# Fitting a nanobody to the flagellar protein FlbD

How can a binder grip a surface where charged and oily groups sit side by side? Hydrophobic side chains favor burial, while charges and backbone amides resist losing their water unless they find a partner. That was the problem posed by our target, the flagellar protein FlbD from Actinomycetota.

The target sequence, which may represent a single domain: MIIVHRLKGEQFFLNADLVESVESTPDTVVTLVDGRRMVVSDTPQEIAQRVVEFRAAILVSASQLRDEHGGSVVSLRPDDGFAP

The starting binder, a nanobody of 126 residues: QVQLVESGGGLVQAGGSLRLSCAASGRTISTYGVGWFRQAQGKEREFVATINSSGSSTYYTNSVKGRFTISRDDATNTVYLQMNSLKPEDTAIYYCAAGEDTDMGLIVNAPGYDYWGQGTQVTVSS

Co-folded model of the target and the binder:
């Protein structure tokens, strides 16, 4: 879930996995996988950044669980600690 | 179960005004978002304006911003589209549509609307 804003600035949560596309023409229009299109006040860049941040947080949590169960560090590249 | 009937269309000269009405029957539309769409000859139906169930939020396509105003009167179960400064490009069949208002962002395309009127013709002469 990511935070987005209605045109009046009120927050709501959007399931990022249901988003097909985000475009600006010039208002931001989010196309959902079921074909609905909705207008939000966030920019496409802001939405993209929140998706990145959400997925990064998942990878950090997964890495922490693996470290707790795995114990020692074995030859992994630093970026492998963020793999799902 | 909601029936929608548009009225108020007609022929008007460029620069003129019309007010379209969308009268609902069968059930109150107080819990529905209502949108106006239009279809010019040879073109796809396009979004014009929408208003949420409370009337607190509206959104318009860019070509009508500042000229058209959507409003609702739940006491009469009717939604209006006031069209000012009309242009020949506004010539189309105008449809009203109602869909369940889920308190998400305002929906700007047809799949979000379950009930549709039969349309009213608006013709703007130059």
């Amino acid at each position: 879930m990511i935070i987005v804003h209605r045109l009046k600035g009120e927050q709501f949560f959007l399931n990022a996995d249901l988003v097909e596309s985000v475009e600006s023409t010039p208002d931001t229009v989010v196309t959902l996988v079921d074909g609905r299109r909705m207008v939000v006040s966030d920019t496409p860049q802001e939405i993209a950044q929140r998706v990145v941040e959400f997925r990064a947080a998942i990878l950090v949590s997964a890495s922490q669980l693996r470290d707790e169960h795995g114990g020692s560090v074995v030859s992994l590249r630093p970026d492998d600690g963020f793999a799902p | 179960q909601v029936q929608l009937v548009e009225s108020g269309g007609g022929l008007v000269q460029a620069g003129g005004s019309l007010r379209l009405s969308c009268a609902a029957s069968g059930r109150t539309i107080s819990t529905y978002g209502v949108g106006w769409f239009r279809q010019a000859q040879g073109k796809e139906r396009e979004f014009v304006a929408t208003i949420n169930s409370s009337g607190s939020s509206t959104y318009y396509t860019n070509s009508v911003k500042g000229r058209f105003t959507i409003s609702r009167d739940d006491a009469t179960n009717t939604v209006y589209l006031q069209m000012n400064s009309l242009k020949p490009e506004d010539t189309a069949i105008y449809y009203c549509a109602a869909g369940e208002d889920t308190d998400m962002g305002l929906i700007v395309n047809a799949p979000g609307y379950d009930y549709w009127g039969q349309g009213t013709q608006v013709t703007v002469s130059s």

Every structure and every effect on binding here was computed, not measured. Residues are numbered sequentially along each chain rather than by an antibody convention, and all mutations were in the binder, whose binding loops are called CDRs. Each mutant was made from, and compared with, the best design so far, which we'll call the working design.

## 1. D103E

With D103E in CDR3, the binder was predicted to match the starting design. Glutamate kept the negative charge and reached one methylene farther. Neither binder could be placed reliably on the target, so there were no contacts to compare, and the start remained the working design.

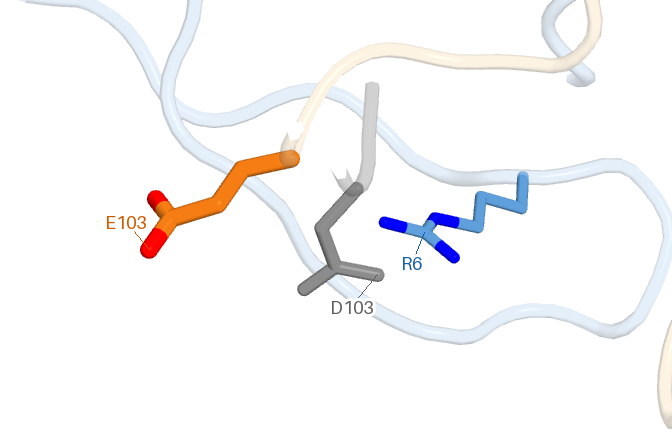
D103E near target R6, with the old binder laid onto the new pose; in the close-ups, old side chains are gray, new ones orange and target residues blue. Only one of the repeated predictions is pictured each time, with dashes for its possible hydrogen bonds; some don't hold up in repeat predictions, and the text doesn't count them.

## 2. D103N and N109D

As for D103N with N109D, the binder ended up with poorer predicted binding. Together they moved a negative charge along CDR3, from position 103 to 109. The binding geometry was still uncertain and neither mutation could be singled out. Both were dropped.

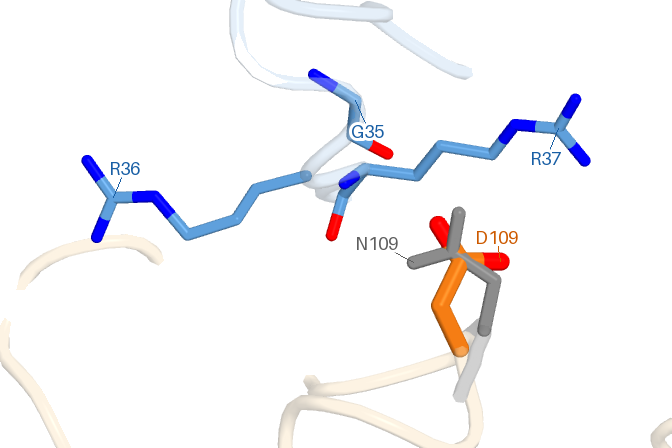
N109D beside target G35, R36 and R37.

## 3. G105V and V108L

As a result of G105V and V108L, predicted affinity was lost. Both added hydrophobic bulk to CDR3, and the first also took away glycine's backbone freedom. Without a dependable structure the cause stayed open, and the starting design was kept.

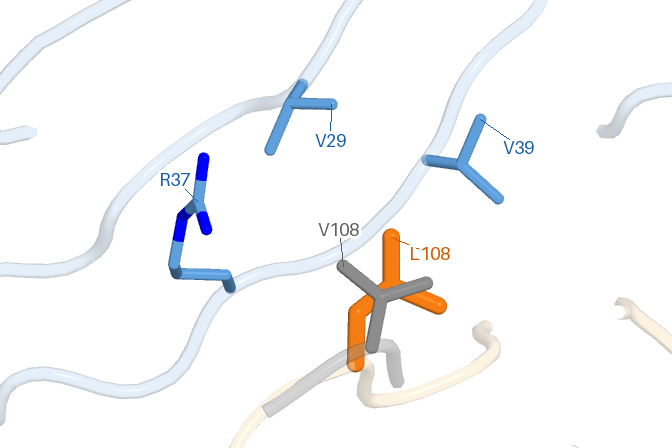
V108L beside target V29, R37 and V39.

## 4. S56D

Let's talk about S56D, in CDR2. It helped predicted binding, and this mutant became the working design. For the first time the nanobody took up a well-defined position, in which the backbone of D56 hydrogen-bonded to target K8. That bond did not itself need an aspartate, but a negative charge near a lysine plausibly helped to settle the loop there.

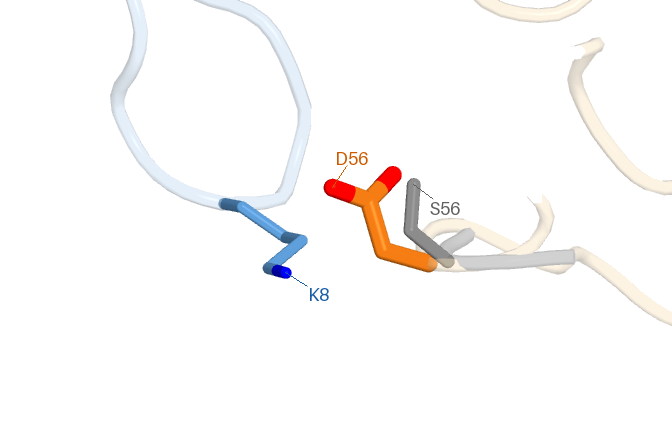
S56D beside target K8.

## 5. G105W and N109Y

When G105W and N109Y were made, binding was expected to be far poorer. G105 had only grazed target F12, M38 and V39. N109 had lain against target R36 and R37 and hydrogen-bonded to the backbone of G35 and R37. With large aromatic rings at both positions, no reliable complex emerged. Either ring may have crowded the interface, and the pair was discarded.

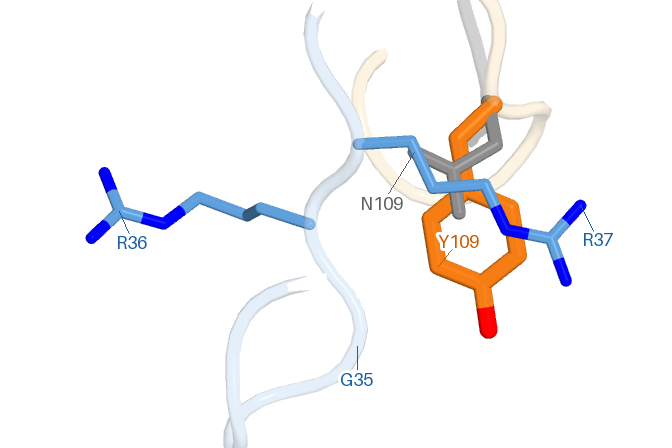
N109Y with target G35, R36 and R37.

## 6. N109S

Introduced into the working design, N109S produced no net change in computed binding. Serine still rested on target R36 and R37 and kept the hydrogen bond to the R37 backbone. The bond to target G35 went, while binder P111 gained contact with R36, perhaps in compensation. A smaller neutral, polar residue seemed adequate here, but N109 stayed.

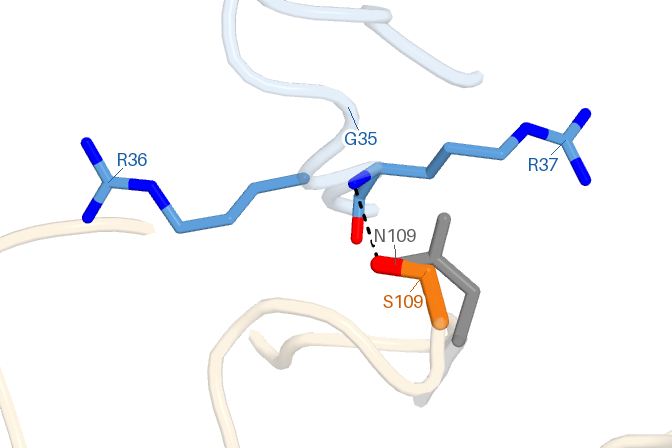
N109S with target G35, R36 and R37.

## 7. G105S

With G105S in place, the modelled binder underperformed the working design. Serine packed against target M38, which glycine had only brushed, but neighboring binder M104 lost its own contact with M38. Even a small side chain may have displaced a more useful neighbor, so a new contact was not necessarily a gain. Glycine was retained.

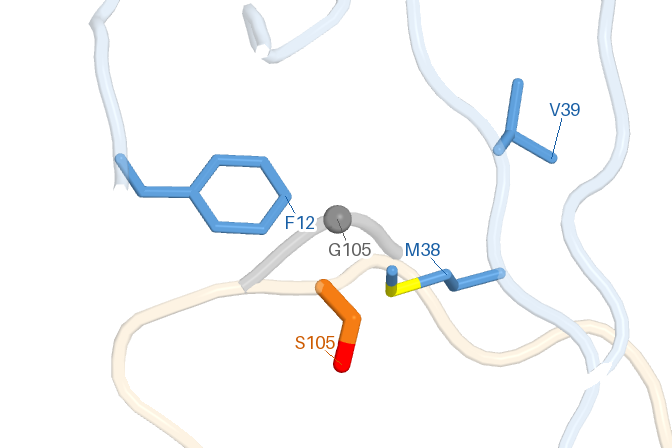
G105S near target F12, M38 and V39.

## 8. D103L

As for D103L, the binder came out weaker in the prediction. The backbone of D103 had hydrogen-bonded to target R6, whereas leucine made only glancing contact with target F12. Binder M104 again came off target M38. Leucine has the same backbone groups as aspartate, so the missing bond suggested that the loop had shifted. The mutation was not kept.

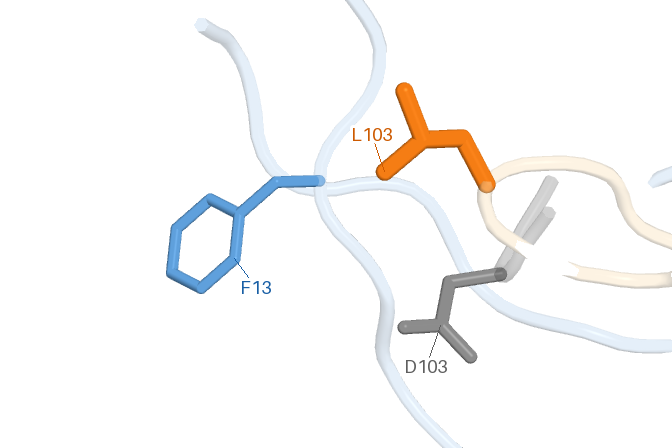
D103L near target F13, with the old binder laid onto the new pose.

## 9. N109D

As a result of N109D alone, a great deal of predicted affinity was lost. Asparagine had bonded to the backbone of target G35 and R37, and with aspartate the complex became ill-defined. An acid might look attractive beside two arginines, but aspartate lacks the amide NH₂ with which asparagine can donate hydrogen bonds to backbone carbonyls. Serine can also donate, which would explain why it had been tolerated. N109 remained.

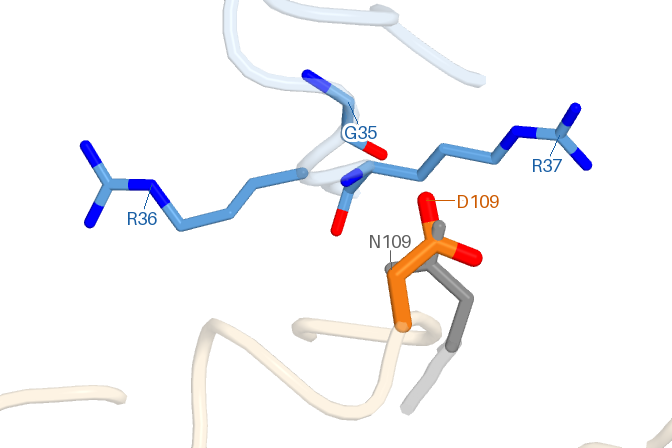
N109D next to target G35, R36 and R37.

## 10. D103H and V108I

Let's turn to D103H with V108I. The pair improved computed binding and joined S56D in the working design. H103 kept the hydrogen bond from its backbone to target R6. I108 preserved valine's main-chain hydrogen bond with target R37 and its packing on R37 and V39, and also reached target V29. Better hydrophobic filling by the extra carbon was a reasonable explanation, although neither mutation was tested alone.

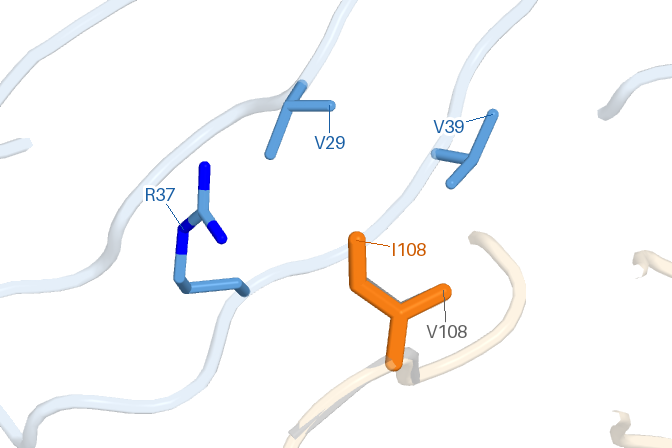
V108I with target V29, R37 and V39.

## 11. I108D

Once I108D was made, predicted binding was far poorer. Isoleucine had nestled among target V29, R37 and V39, and its replacement left the binder without a convincing placement. Putting a carboxylate against two valines probably cost more in lost hydration than the nearby arginine could repay. Isoleucine stayed.

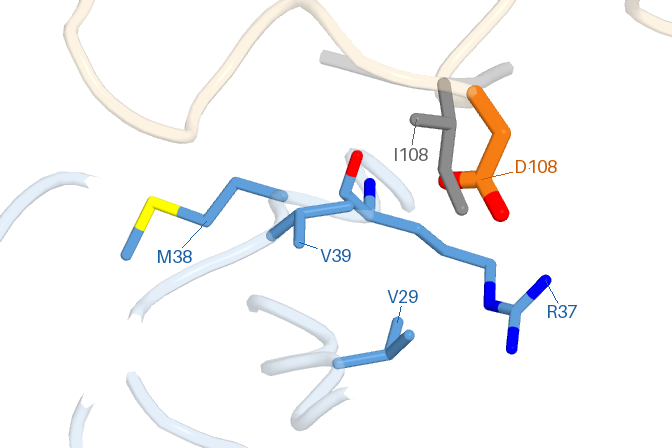
I108D near target V29, R37, M38 and V39, with the mutant laid onto the earlier design's pose.

## 12. L106G and I108M

Brought into the working design, L106G and I108M produced a large loss in modelled binding. L106 and I108 had paired backbone to backbone with target V39 and R37, much as neighboring β-strands do. The mutant had no trustworthy bound structure. Glycine may have loosened this segment, or methionine may have fitted less well than branched isoleucine. Neither was carried forward.

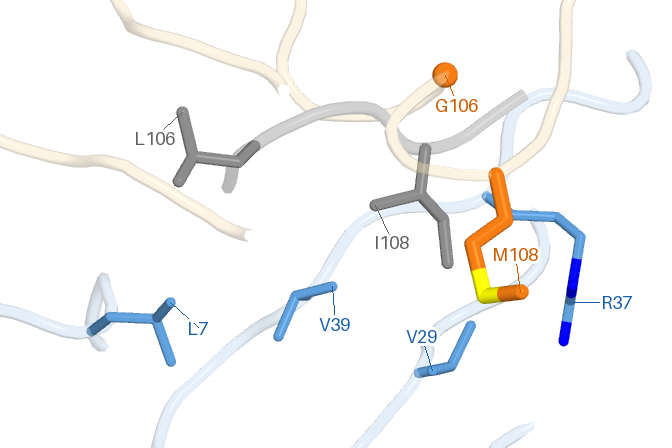
L106G and I108M near target L7, V29, R37 and V39, with the mutant laid onto the earlier design's pose.

## 13. T102I

With T102I in place, the binder was predicted to fall far short of the working design. Threonine had scarcely touched target R36, and isoleucine found no lasting partner, while binder H103 lost its backbone hydrogen bond to target R6. Those modest changes did not fully explain so large a drop. Threonine, which was retained, may have supported the shape of CDR3.

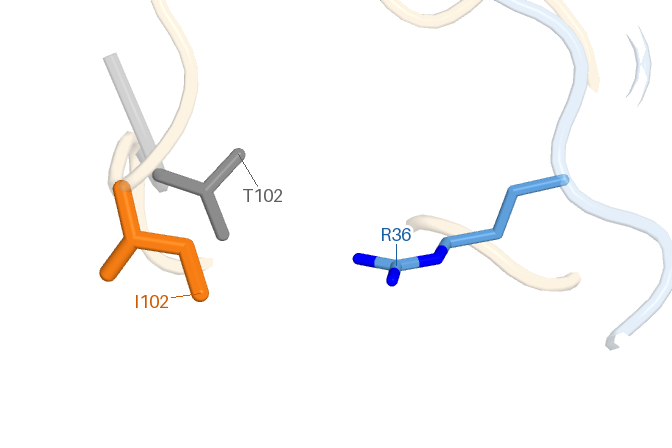
T102I near target R36.

## 14. M104S

As for M104S, the binder ended up far worse in computed binding. Methionine had packed against target F12 and M38, whereas serine merely skimmed target R6. A long, flexible, nonpolar side chain can mold itself to such a patch, and serine was presumably too short and too polar to cover it. M104 was kept.

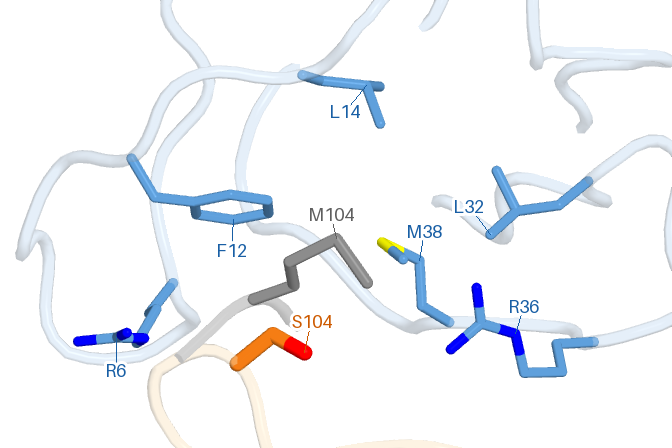
M104S with target R6, F12, L14, L32, R36 and M38.

## 15. S57E

As a result of S57E, predicted affinity was gained, and the mutation entered the working design. In CDR2, serine had made only faint contact with target L7 and K8. Glutamate lay along target R6 and K8, formed a salt bridge with R6 and hydrogen-bonded to the backbone of L7 and K8. Its length and charge both seemed to suit this basic stretch. Elsewhere, binder I107 gained packing on target R36, while H103 gave up its backbone bond to R6, so that bond was apparently dispensable in this setting.

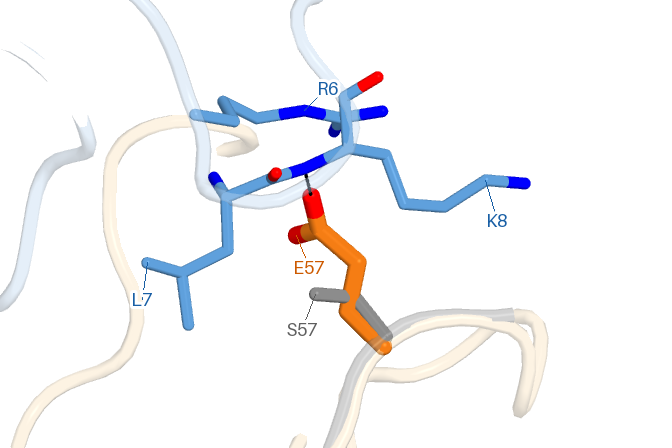
S57E with target R6, L7 and K8.

## 16. D56R and E57T

Now consider D56R with E57T. Together they badly hurt predicted binding. In the working design, D56 by now formed a salt bridge with target K8, alongside the one between E57 and target R6. The mutant removed both acids, added a positive charge and could no longer be placed with confidence. Lost attraction and new repulsion were likely causes, though their shares were unknown. Both acids stayed.

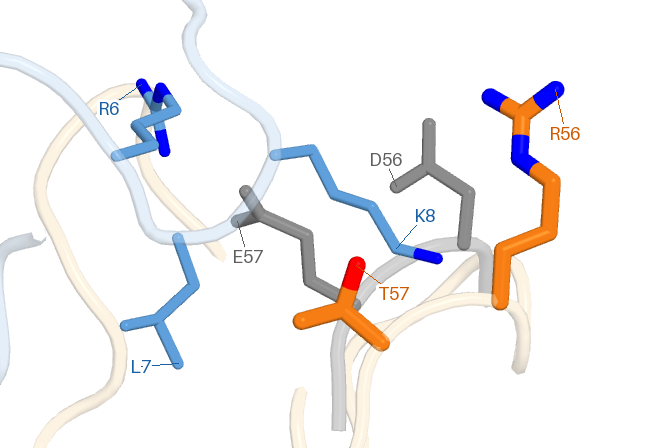
D56R and E57T with target R6, L7 and K8.

## 17. I107L

When I107L was made, binding was expected to be comparable. Leucine packed against target R36 and M38, just as isoleucine had. This spot appeared to accept either branching pattern in a hydrophobic side chain of the same size. The working design kept I107.

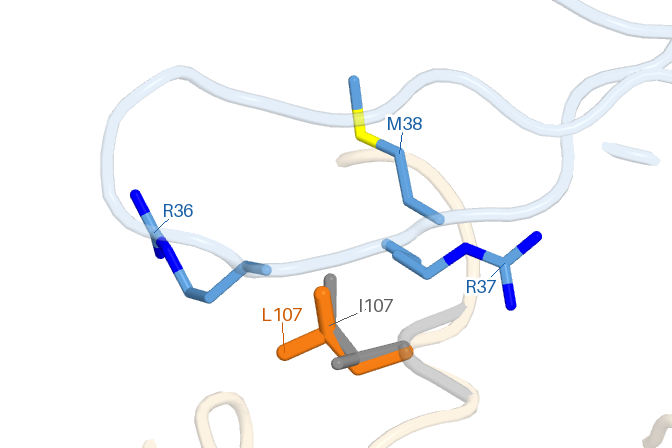
I107L with target R36, R37 and M38.

## 18. N109D

Introduced into the current working design, N109D again produced a large loss in predicted binding. Asparagine had still been bonded to the backbone of target G35 and R37, and aspartate once more left no clear binding geometry. The mutations gained in the meantime did not rescue it, consistent with a local need for a hydrogen-bond donor. It was dropped.

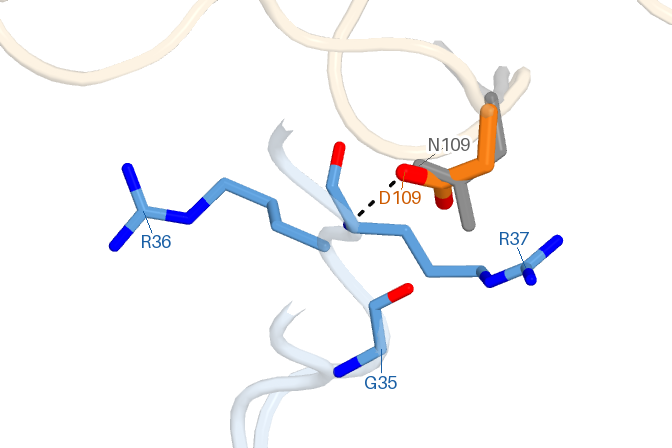
N109D alongside target G35, R36 and R37.

## 19. Y59I

With Y59I in CDR2, the binder was computed to underperform the working design. Tyrosine had packed against target L7, D27 and V39 and hydrogen-bonded to D27. Isoleucine held on to L7 and V39 but lost D27 altogether. Tyrosine probably served this mixed surface better by offering both a ring and a hydroxyl, and it was retained.

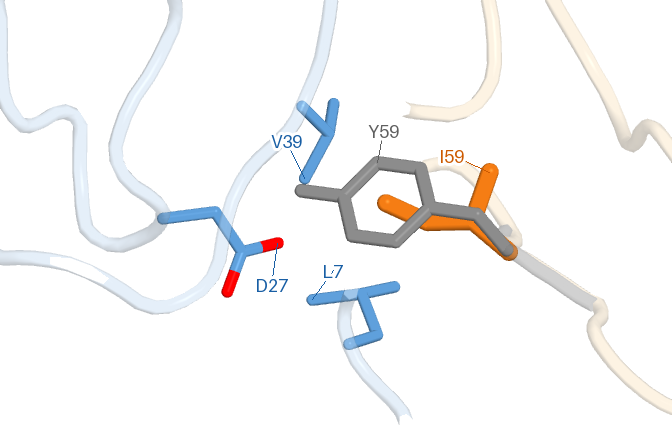
Y59I with target L7, D27 and V39.

## The final design and what FlbD wanted

The best design overall carried S56D, S57E, D103H and V108I. It was predicted to bind far better than the start, with a confidently modelled interface.

Its sequence: QVQLVESGGGLVQAGGSLRLSCAASGRTISTYGVGWFRQAQGKEREFVATINSSGDETYYTNSVKGRFTISRDDATNTVYLQMNSLKPEDTAIYYCAAGEDTHMGLIINAPGYDYWGQGTQVTVSS

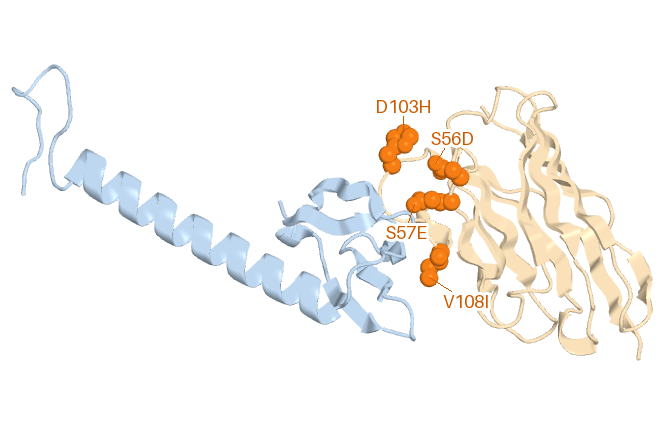
The whole final complex, with the target pale blue, the binder pale orange and the side chains that differ from the start as orange spheres.

In CDR2, the predictions favored acids at positions 56 and 57, facing target K8 and R6, and a tyrosine at 59 spanning target L7, V39 and D27. Framework K65 also formed a salt bridge with target D27, although no mutant tested it.

In CDR3, they favored backbone pairing supported by hydrophobic side chains. L106 and I108 bonded to the main chain of target V39 and R37, while I108 also covered V29 and V39. Binder M104 lay on target F12 and M38, and either isoleucine or leucine at 107 suited target R36 and M38. Position 109 did best with a compact, neutral hydrogen-bond donor, asparagine or serine, with binder P111 resting nearby on target G35 and R36. T102 and G105 were worth keeping despite their sparse contacts, possibly for the shape they gave the loop.

The changes to avoid, by these predictions, were aspartate at 108 or 109, a short polar residue at 104, a side chain at 105, isoleucine at 59 or 102, leucine at 103, and loss of the CDR2 acid pair. Negative charge was favored where it could pair with target R6 and K8, but along the strand carrying R36 and R37, the predictions favored nonpolar packing and hydrogen bonds to the backbone.